# A nanobody against the NUDIX enzyme YjhB

The target is ADP-ribose pyrophosphatase YjhB from Sphingomonadales: MTTGANGAVTRKRLRRSARLVVLAPGPMVLMFRYDIPGREPFWVTAGGECEPGESFEEAARRELLEETGIAADPGPQIARTTPEFVTPEGEPVRADERYFIVRVAEAAIDTSRHTALEQAWMNEHRWFALDELDDWPEALYPEGLRAMIEARLAGEDLG

The starting binder is a nanobody (VHH): QVQLQESGGGLVQSGGSLRLSCAASRNISSLDRMGWYRQAPGNQRELVASIMSSGRTKYVDSVKGRFTISRDIAENTVYLQMNSLNPEDTAVYYCKGERYYYLDFFDYWGKGTQVTVSS

Backbone model:
Amino acid sequence: MTTGANGAVTRKRLRRSARLVVLAPGPMVLMFRYDIPGREPFWVTAGGECEPGESFEEAARRELLEETGIAADPGPQIARTTPEFVTPEGEPVRADERYFIVRVAEAAIDTSRHTALEQAWMNEHRWFALDELDDWPEALYPEGLRAMIEARLAGEDLG
Amino acid sequence: QVQLQESGGGLVQSGGSLRLSCAASRNISSLDRMGWYRQAPGNQRELVASIMSSGRTKYVDSVKGRFTISRDIAENTVYLQMNSLNPEDTAVYYCKGERYYYLDFFDYWGKGTQVTVSS
């Protein structure tokens, strides 16, 4: 059934990803827009899959530098999701996503280190005020991003 | 495994209404987006309307004001209310579910339901 798969979609049984919630004063969160042929555009936080042998923290630091030019130690993990689903071809997928927060003094990034895939498909970045996340006309991922950020900020105020 | 089943198609007079249903075998809240597509003979399948897990909706311009996408999470079903139908709306209508993970996109398609609008 899947023996002929050689296209743009790579199937993986276990996926490990580090995502970065990059916050500037406002607060505003950094999002990147992907515009892939055949799909509606969508926005995601910085981040990507871990390389073989890479810890989530190492992947977070690498992806932060690659996508934003920021050479910093990402802050603590603020969230984890472990989605499981079955592909249309019937194959199970398990994912382990870890979210890290990075605070920056100003809303500025350097995109010169984007990978070839990012240069081909990632056509925009934007700093979103948190209240913009609820009604943006294009898809924003992850769902619940505003709540994730607000819960973290509220916890810092208390403690 | 997500499986999608459309219903509610049929023959209708121009100016009439139909309501399409798409029942999913799994909790639809696990999908990032659901939508309706249509394909007329000789044409490519085209987006009609979509609804995100947040409830936000989008429509192609040709159906705005006439069609409404909605969902019922408790019934695990997505609907397309189609009003003021005209013969150009004649097509097979497909339900689609989408799951996103990073740059990978997983599409789940229904088998389609025929809508025929007579003049």

Residues are numbered sequentially along each chain, not by an antibody scheme. All structures and binding effects here are computed rather than measured, and may be mistaken.

The site spans several target strands and loops. The binder's third variable loop, CDR3, meets two largely nonpolar target patches, one at F85, T87 and P88 and another at F42, V44 and Y141, with the target's R15 and R39 alongside. CDR1 and CDR2 face an acidic flank that includes target E40 and E138. Each variant is built on the best design so far, called the parent sequence, and compared with it.

## The CDR2 edge and the CDR3 loop

For the R56W variant, predicted affinity falls relative to the parent sequence. The binder's R56, in CDR2, only grazes target E138, and with tryptophan there the complex cannot be modelled with confidence. A flexible, positive side chain plausibly suits this acidic edge better than a bulky neutral ring does.

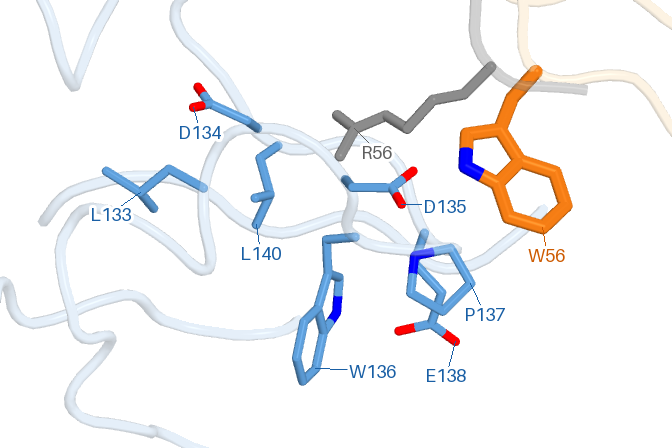
R56W is shown near target D134, D135, W136 and E138, with the old side chain gray, the new one orange and target residues blue. These views use one predicted model apiece and draw its polar contacts as dashes; the text follows the consensus of the predictions, so the two can differ.

With F105W in place, the binder is predicted to underperform the parent sequence. Its F105 nestles against target I36, R39 and F42, whereas the variant has no reliable placement. Tryptophan is still aromatic, so the difficulty may lie in fitting its larger ring system among those neighbours.

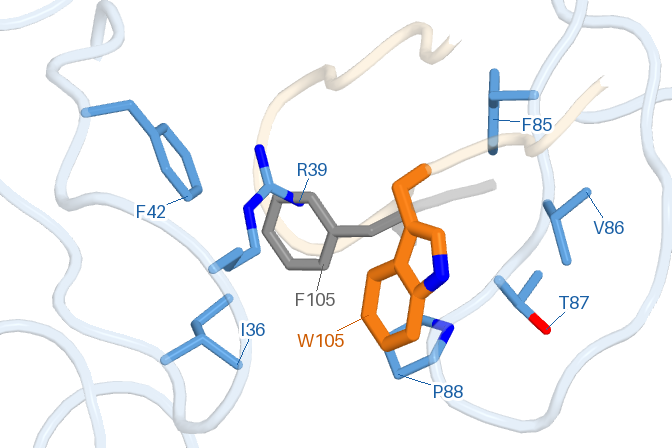
F105W is shown with target I36, R39 and F42.

The variant combining Y102G and F105I is expected to bind the target worse. In the parent sequence, Y102 lies against target R19, and F105 against target I36, R39 and F42; the new contacts are uncertain. Glycine removes a side chain and loosens the backbone, while isoleucine replaces a flat ring with a branched chain. Either mutation could be responsible.

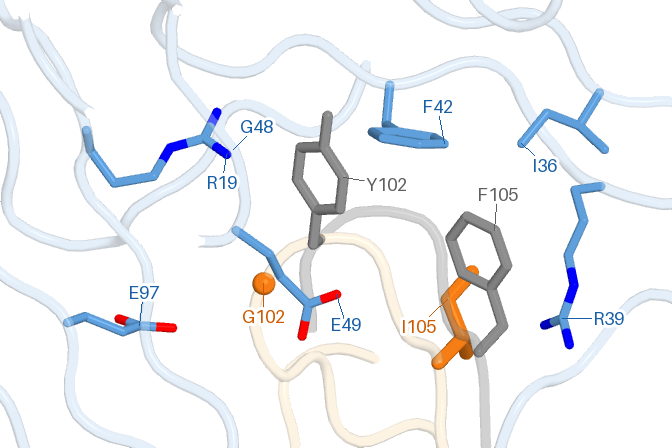
Y102G and F105I are laid onto the parent's pose, near target R19, I36, R39 and F42.

In the Y108K variant, the binder's computed hold on the target is weaker. Its Y108 hydrogen-bonds to the backbone of target V86 and rests on target T87 and P88. No dependable arrangement emerges with lysine, which presumably cannot supply both a flat packing surface and a precisely held hydrogen-bonding group.

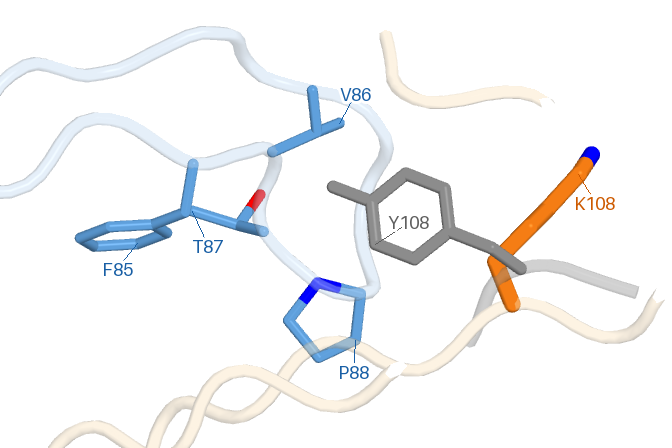
Y108K appears beside target F85, V86, T87 and P88.

For the F106H variant, modelled affinity drops below that of the parent sequence. The binder's F106 covers target F85, T87 and P88, but where histidine would sit is unresolved. Its smaller, more polar ring is likely a poorer partner for this mostly nonpolar surface.

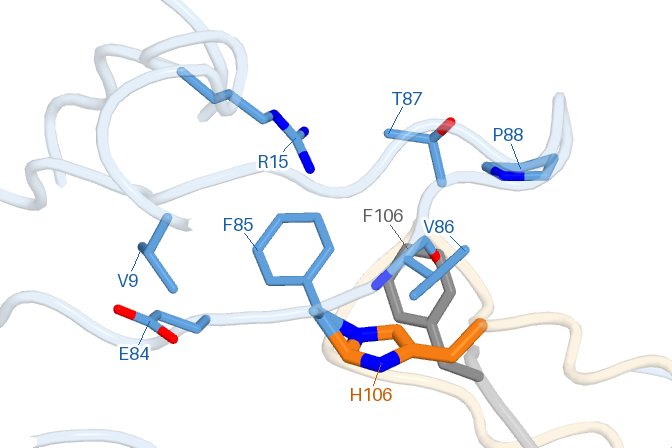
F106H is drawn with target R15, F85, T87 and P88.

With D107E in place, the binder is expected to fall short of the parent sequence. Its D107 only brushes target P88, and the variant's binding geometry is uncertain. Glutamate keeps the charge and adds just one methylene group, and the contacts do not explain the loss.

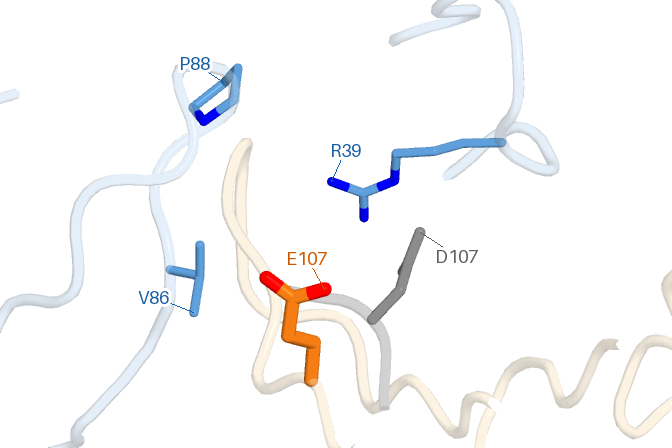
D107E is shown near target R39, V86 and P88.

## The acidic flank and the patch around target F85

The variant carrying R33E and R56K is predicted to bind the target more weakly. The binder's R33, in CDR1, forms a salt bridge with target E40, while its R56 lies at the fringe of target E138. The variant cannot be placed reliably. Repulsion between the new glutamate and target E40 is a reasonable suspicion, though this pair alone cannot separate the mutations.

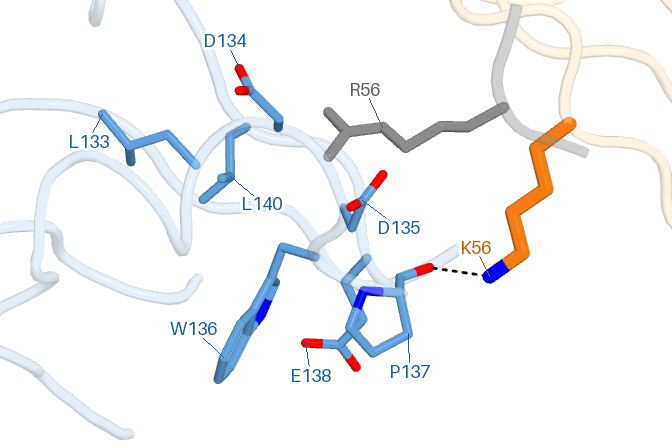
The R56K mutation of this pair appears with target D135, W136 and E138.

In the variant with R56K alone, the binder's predicted hold is about unchanged. Lysine trades the glancing contact with target E138 for packing against target D135 and a hydrogen bond to the backbone of target W136. These contacts bring no clear gain, so R56 stays. The tolerance for lysine does point to R33E as the likely liability in the preceding pair.

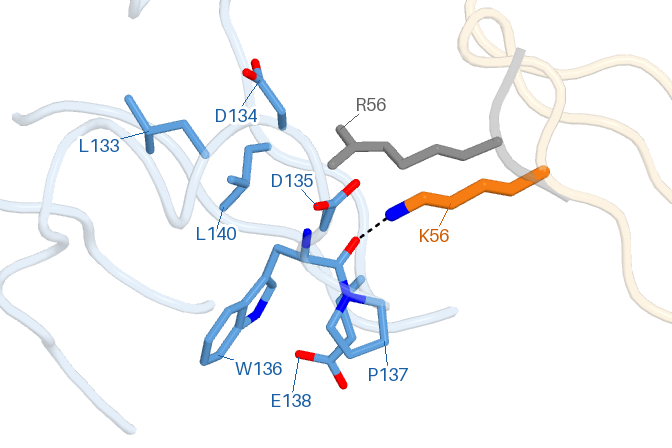
R56K alone is shown with target D135, W136 and E138.

For the F106R variant, computed affinity declines relative to the parent sequence. The phenyl ring that meets target F85, T87 and P88 is gone, and no trustworthy model shows what replaces its contacts. Burying a charge on this patch would be costly, and nearby target R15 might add repulsion.

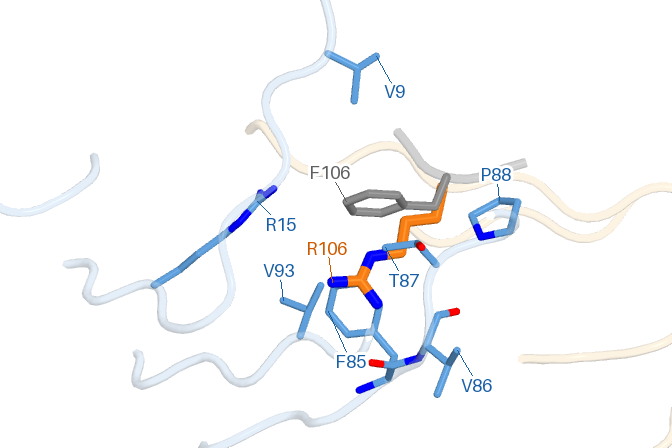
F106R is overlaid on the parent's pose, beside target R15, F85, T87 and P88.

With F106E in place, the binder appears in the modelling to trail the parent sequence. The ring over target F85, T87 and P88 is again removed, and the bound position is again unclear. Since histidine and both signs of charge fare worse, this position seems to need a largely nonpolar surface.

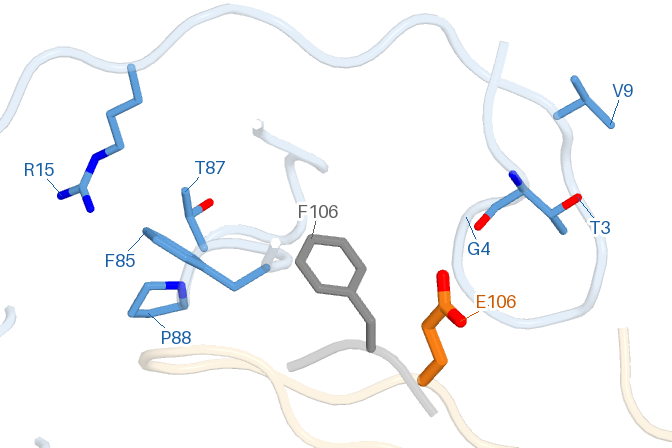
F106E is drawn near target R15, F85, T87 and P88.

The R33Y variant is predicted to bind the target worse. Tyrosine cannot reproduce the salt bridge from binder R33 to target E40, and its own contacts remain undetermined. Together with R33E, this suggests a preference for positive charge here. The starting sequence is still the parent.

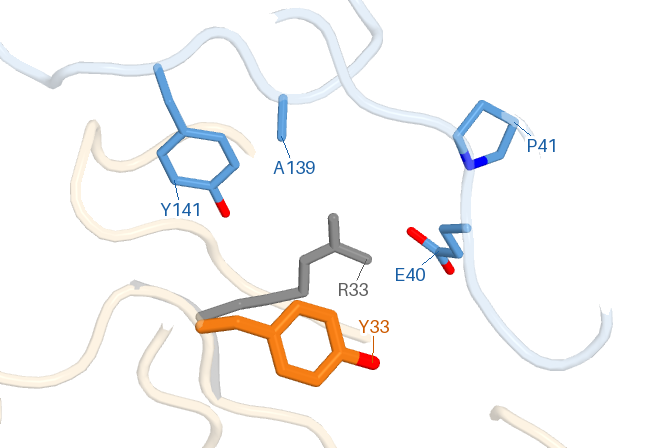
R33Y is laid onto the parent's pose, near target E40, P41, A139 and Y141.

In the R99I variant, the binder's modelled hold on the target is stronger. Both arginine and isoleucine lean on target F85, but isoleucine does so without bringing a charge to the patch, which may explain the gain. Elsewhere, binder M52 now contacts target E143, binder S54 hydrogen-bonds to that same glutamate, and binder E98 forms a salt bridge with target R39. The benefit may therefore be spread across the interface. R99I joins the parent sequence.

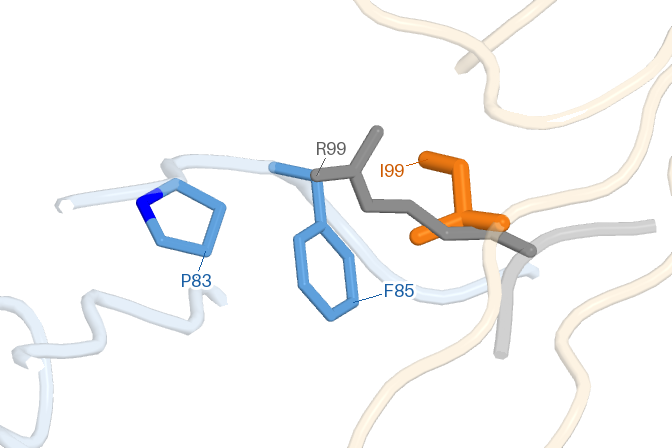
R99I is shown with target P83 and F85.

For the R33K variant, predicted affinity rises above that of the new parent sequence. The salt bridge from binder R33 to target E40 disappears, and lysine makes no lasting contact with the target. Meanwhile, binder R56 gains a hydrogen bond to the backbone of target W136. Unlike glutamate or tyrosine, lysine preserves positive charge near the acidic flank, but the local contacts do not explain why it surpasses arginine. R33K is carried forward with R99I.

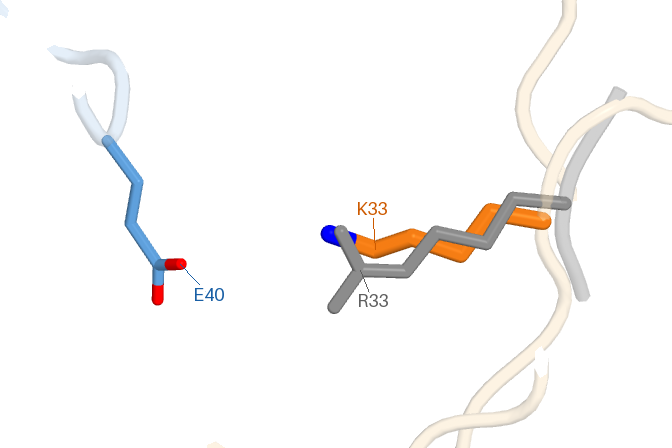
R33K appears with target E40.

## CDR3 beside target R15

With Y101L and F106Y in place, the binder is predicted to outbind the parent sequence. Leucine keeps the contacts that binder Y101 makes with target R15, F85, A95 and E97, so a ring seems unnecessary there. Binder Y106 still covers target F85, T87 and P88, and adds a hydrogen bond to target R15. Unlike the earlier replacements at 106, tyrosine retains the six-membered ring and puts its polar group at the tip.

Nearby, binder Y102 gains packing and a hydrogen bond with the backbone of target G47, while binder Y100 loses contact with target F42. Both mutations enter the parent sequence, although neither can be credited alone.

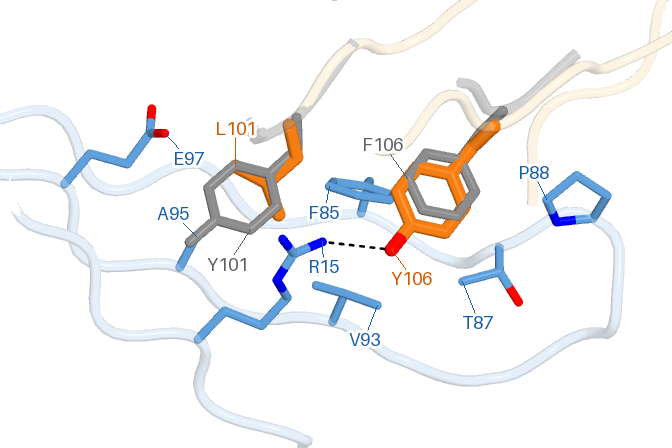
Y101L and F106Y are shown among target R15, F85, T87, P88, A95 and E97.

## CDR2 along target W136 to E143

The variant combining M52L and S54R is predicted to bind far worse. Binder M52 spans target A139, Y141 and E143, whereas leucine reaches only E143. Binder S54 hydrogen-bonds to target E143; the arginine does so through its backbone and lies against target E143 and G144, without forming a salt bridge.

Binder S53 gains hydrogen bonds to target E143, binder F105 exchanges target Y141 for I36, and binder Y106 loses its bond to target R15. The lost contacts may outweigh the new ones, but the two mutations' effects cannot be separated. Neither is kept.

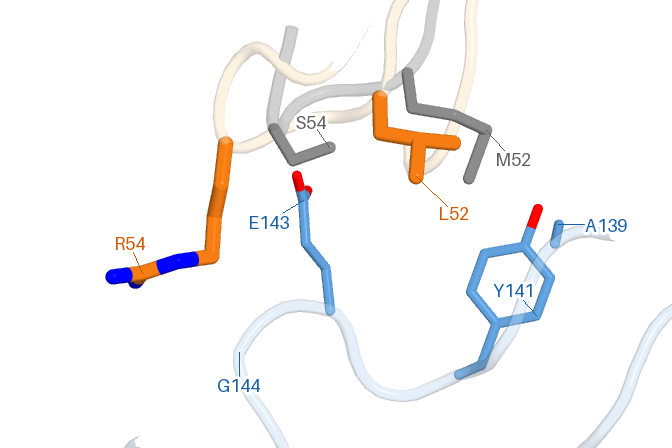
M52L and S54R are drawn with target A139, Y141, E143 and G144.

In the R56H variant, the binder's expected hold is far weaker. In this parent sequence, R56 hydrogen-bonds to the backbone of target W136, while the variant yields no convincing bound structure. Histidine is shorter and mostly neutral. With lysine tolerated and tryptophan disfavored, the position seems to call for a long, flexible, positive side chain.

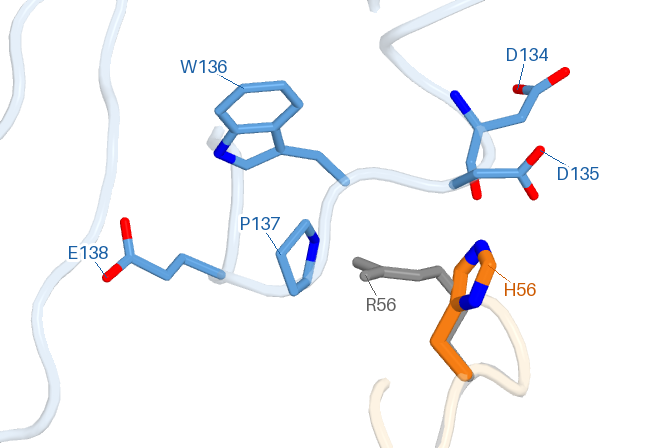
R56H is overlaid on the parent's pose, near target D134, D135, W136 and E138.

## The interface as a whole

The best design carries R33K, R99I, Y101L and F106Y. It is predicted to bind far better than the starting nanobody, with moderate confidence in the modelled interface.

Its sequence is: QVQLQESGGGLVQSGGSLRLSCAASRNISSLDKMGWYRQAPGNQRELVASIMSSGRTKYVDSVKGRFTISRDIAENTVYLQMNSLNPEDTAVYYCKGEIYLYLDFYDYWGKGTQVTVSS

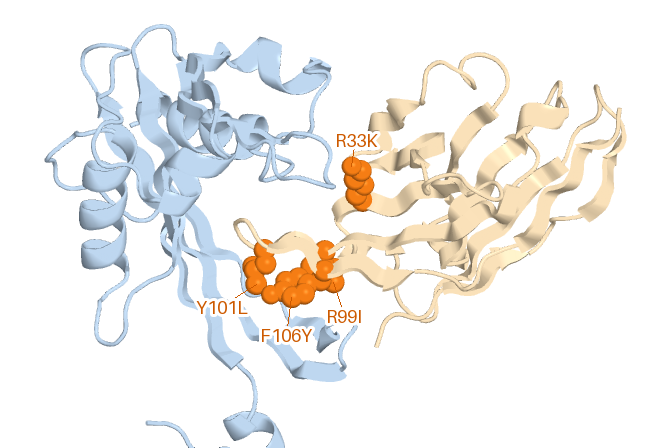
The final complex shows the target in pale blue and the binder in pale orange, with side chains that differ from the start as orange spheres.

The predictions favor a binder whose CDR3 covers the target's F85 patch with nonpolar and aromatic side chains: isoleucine at 99, leucine at 101 paired with tyrosine at 106, and tyrosine at 108. Those tyrosines combine packing with hydrogen bonds to target R15 and V86, respectively. Beside target R39 and F42, phenylalanine is preferred to tryptophan at binder position 105.

Toward the acidic flank, they favor lysine at binder position 33, arginine or lysine at 56, and keeping the M52 and S54 pair beside target E143. They argue against rings at binder positions 33 and 56, acidic residues at 33, histidine or a charge at 106, lysine at 108, lengthening D107, and removing the rings at 102 and 105 together.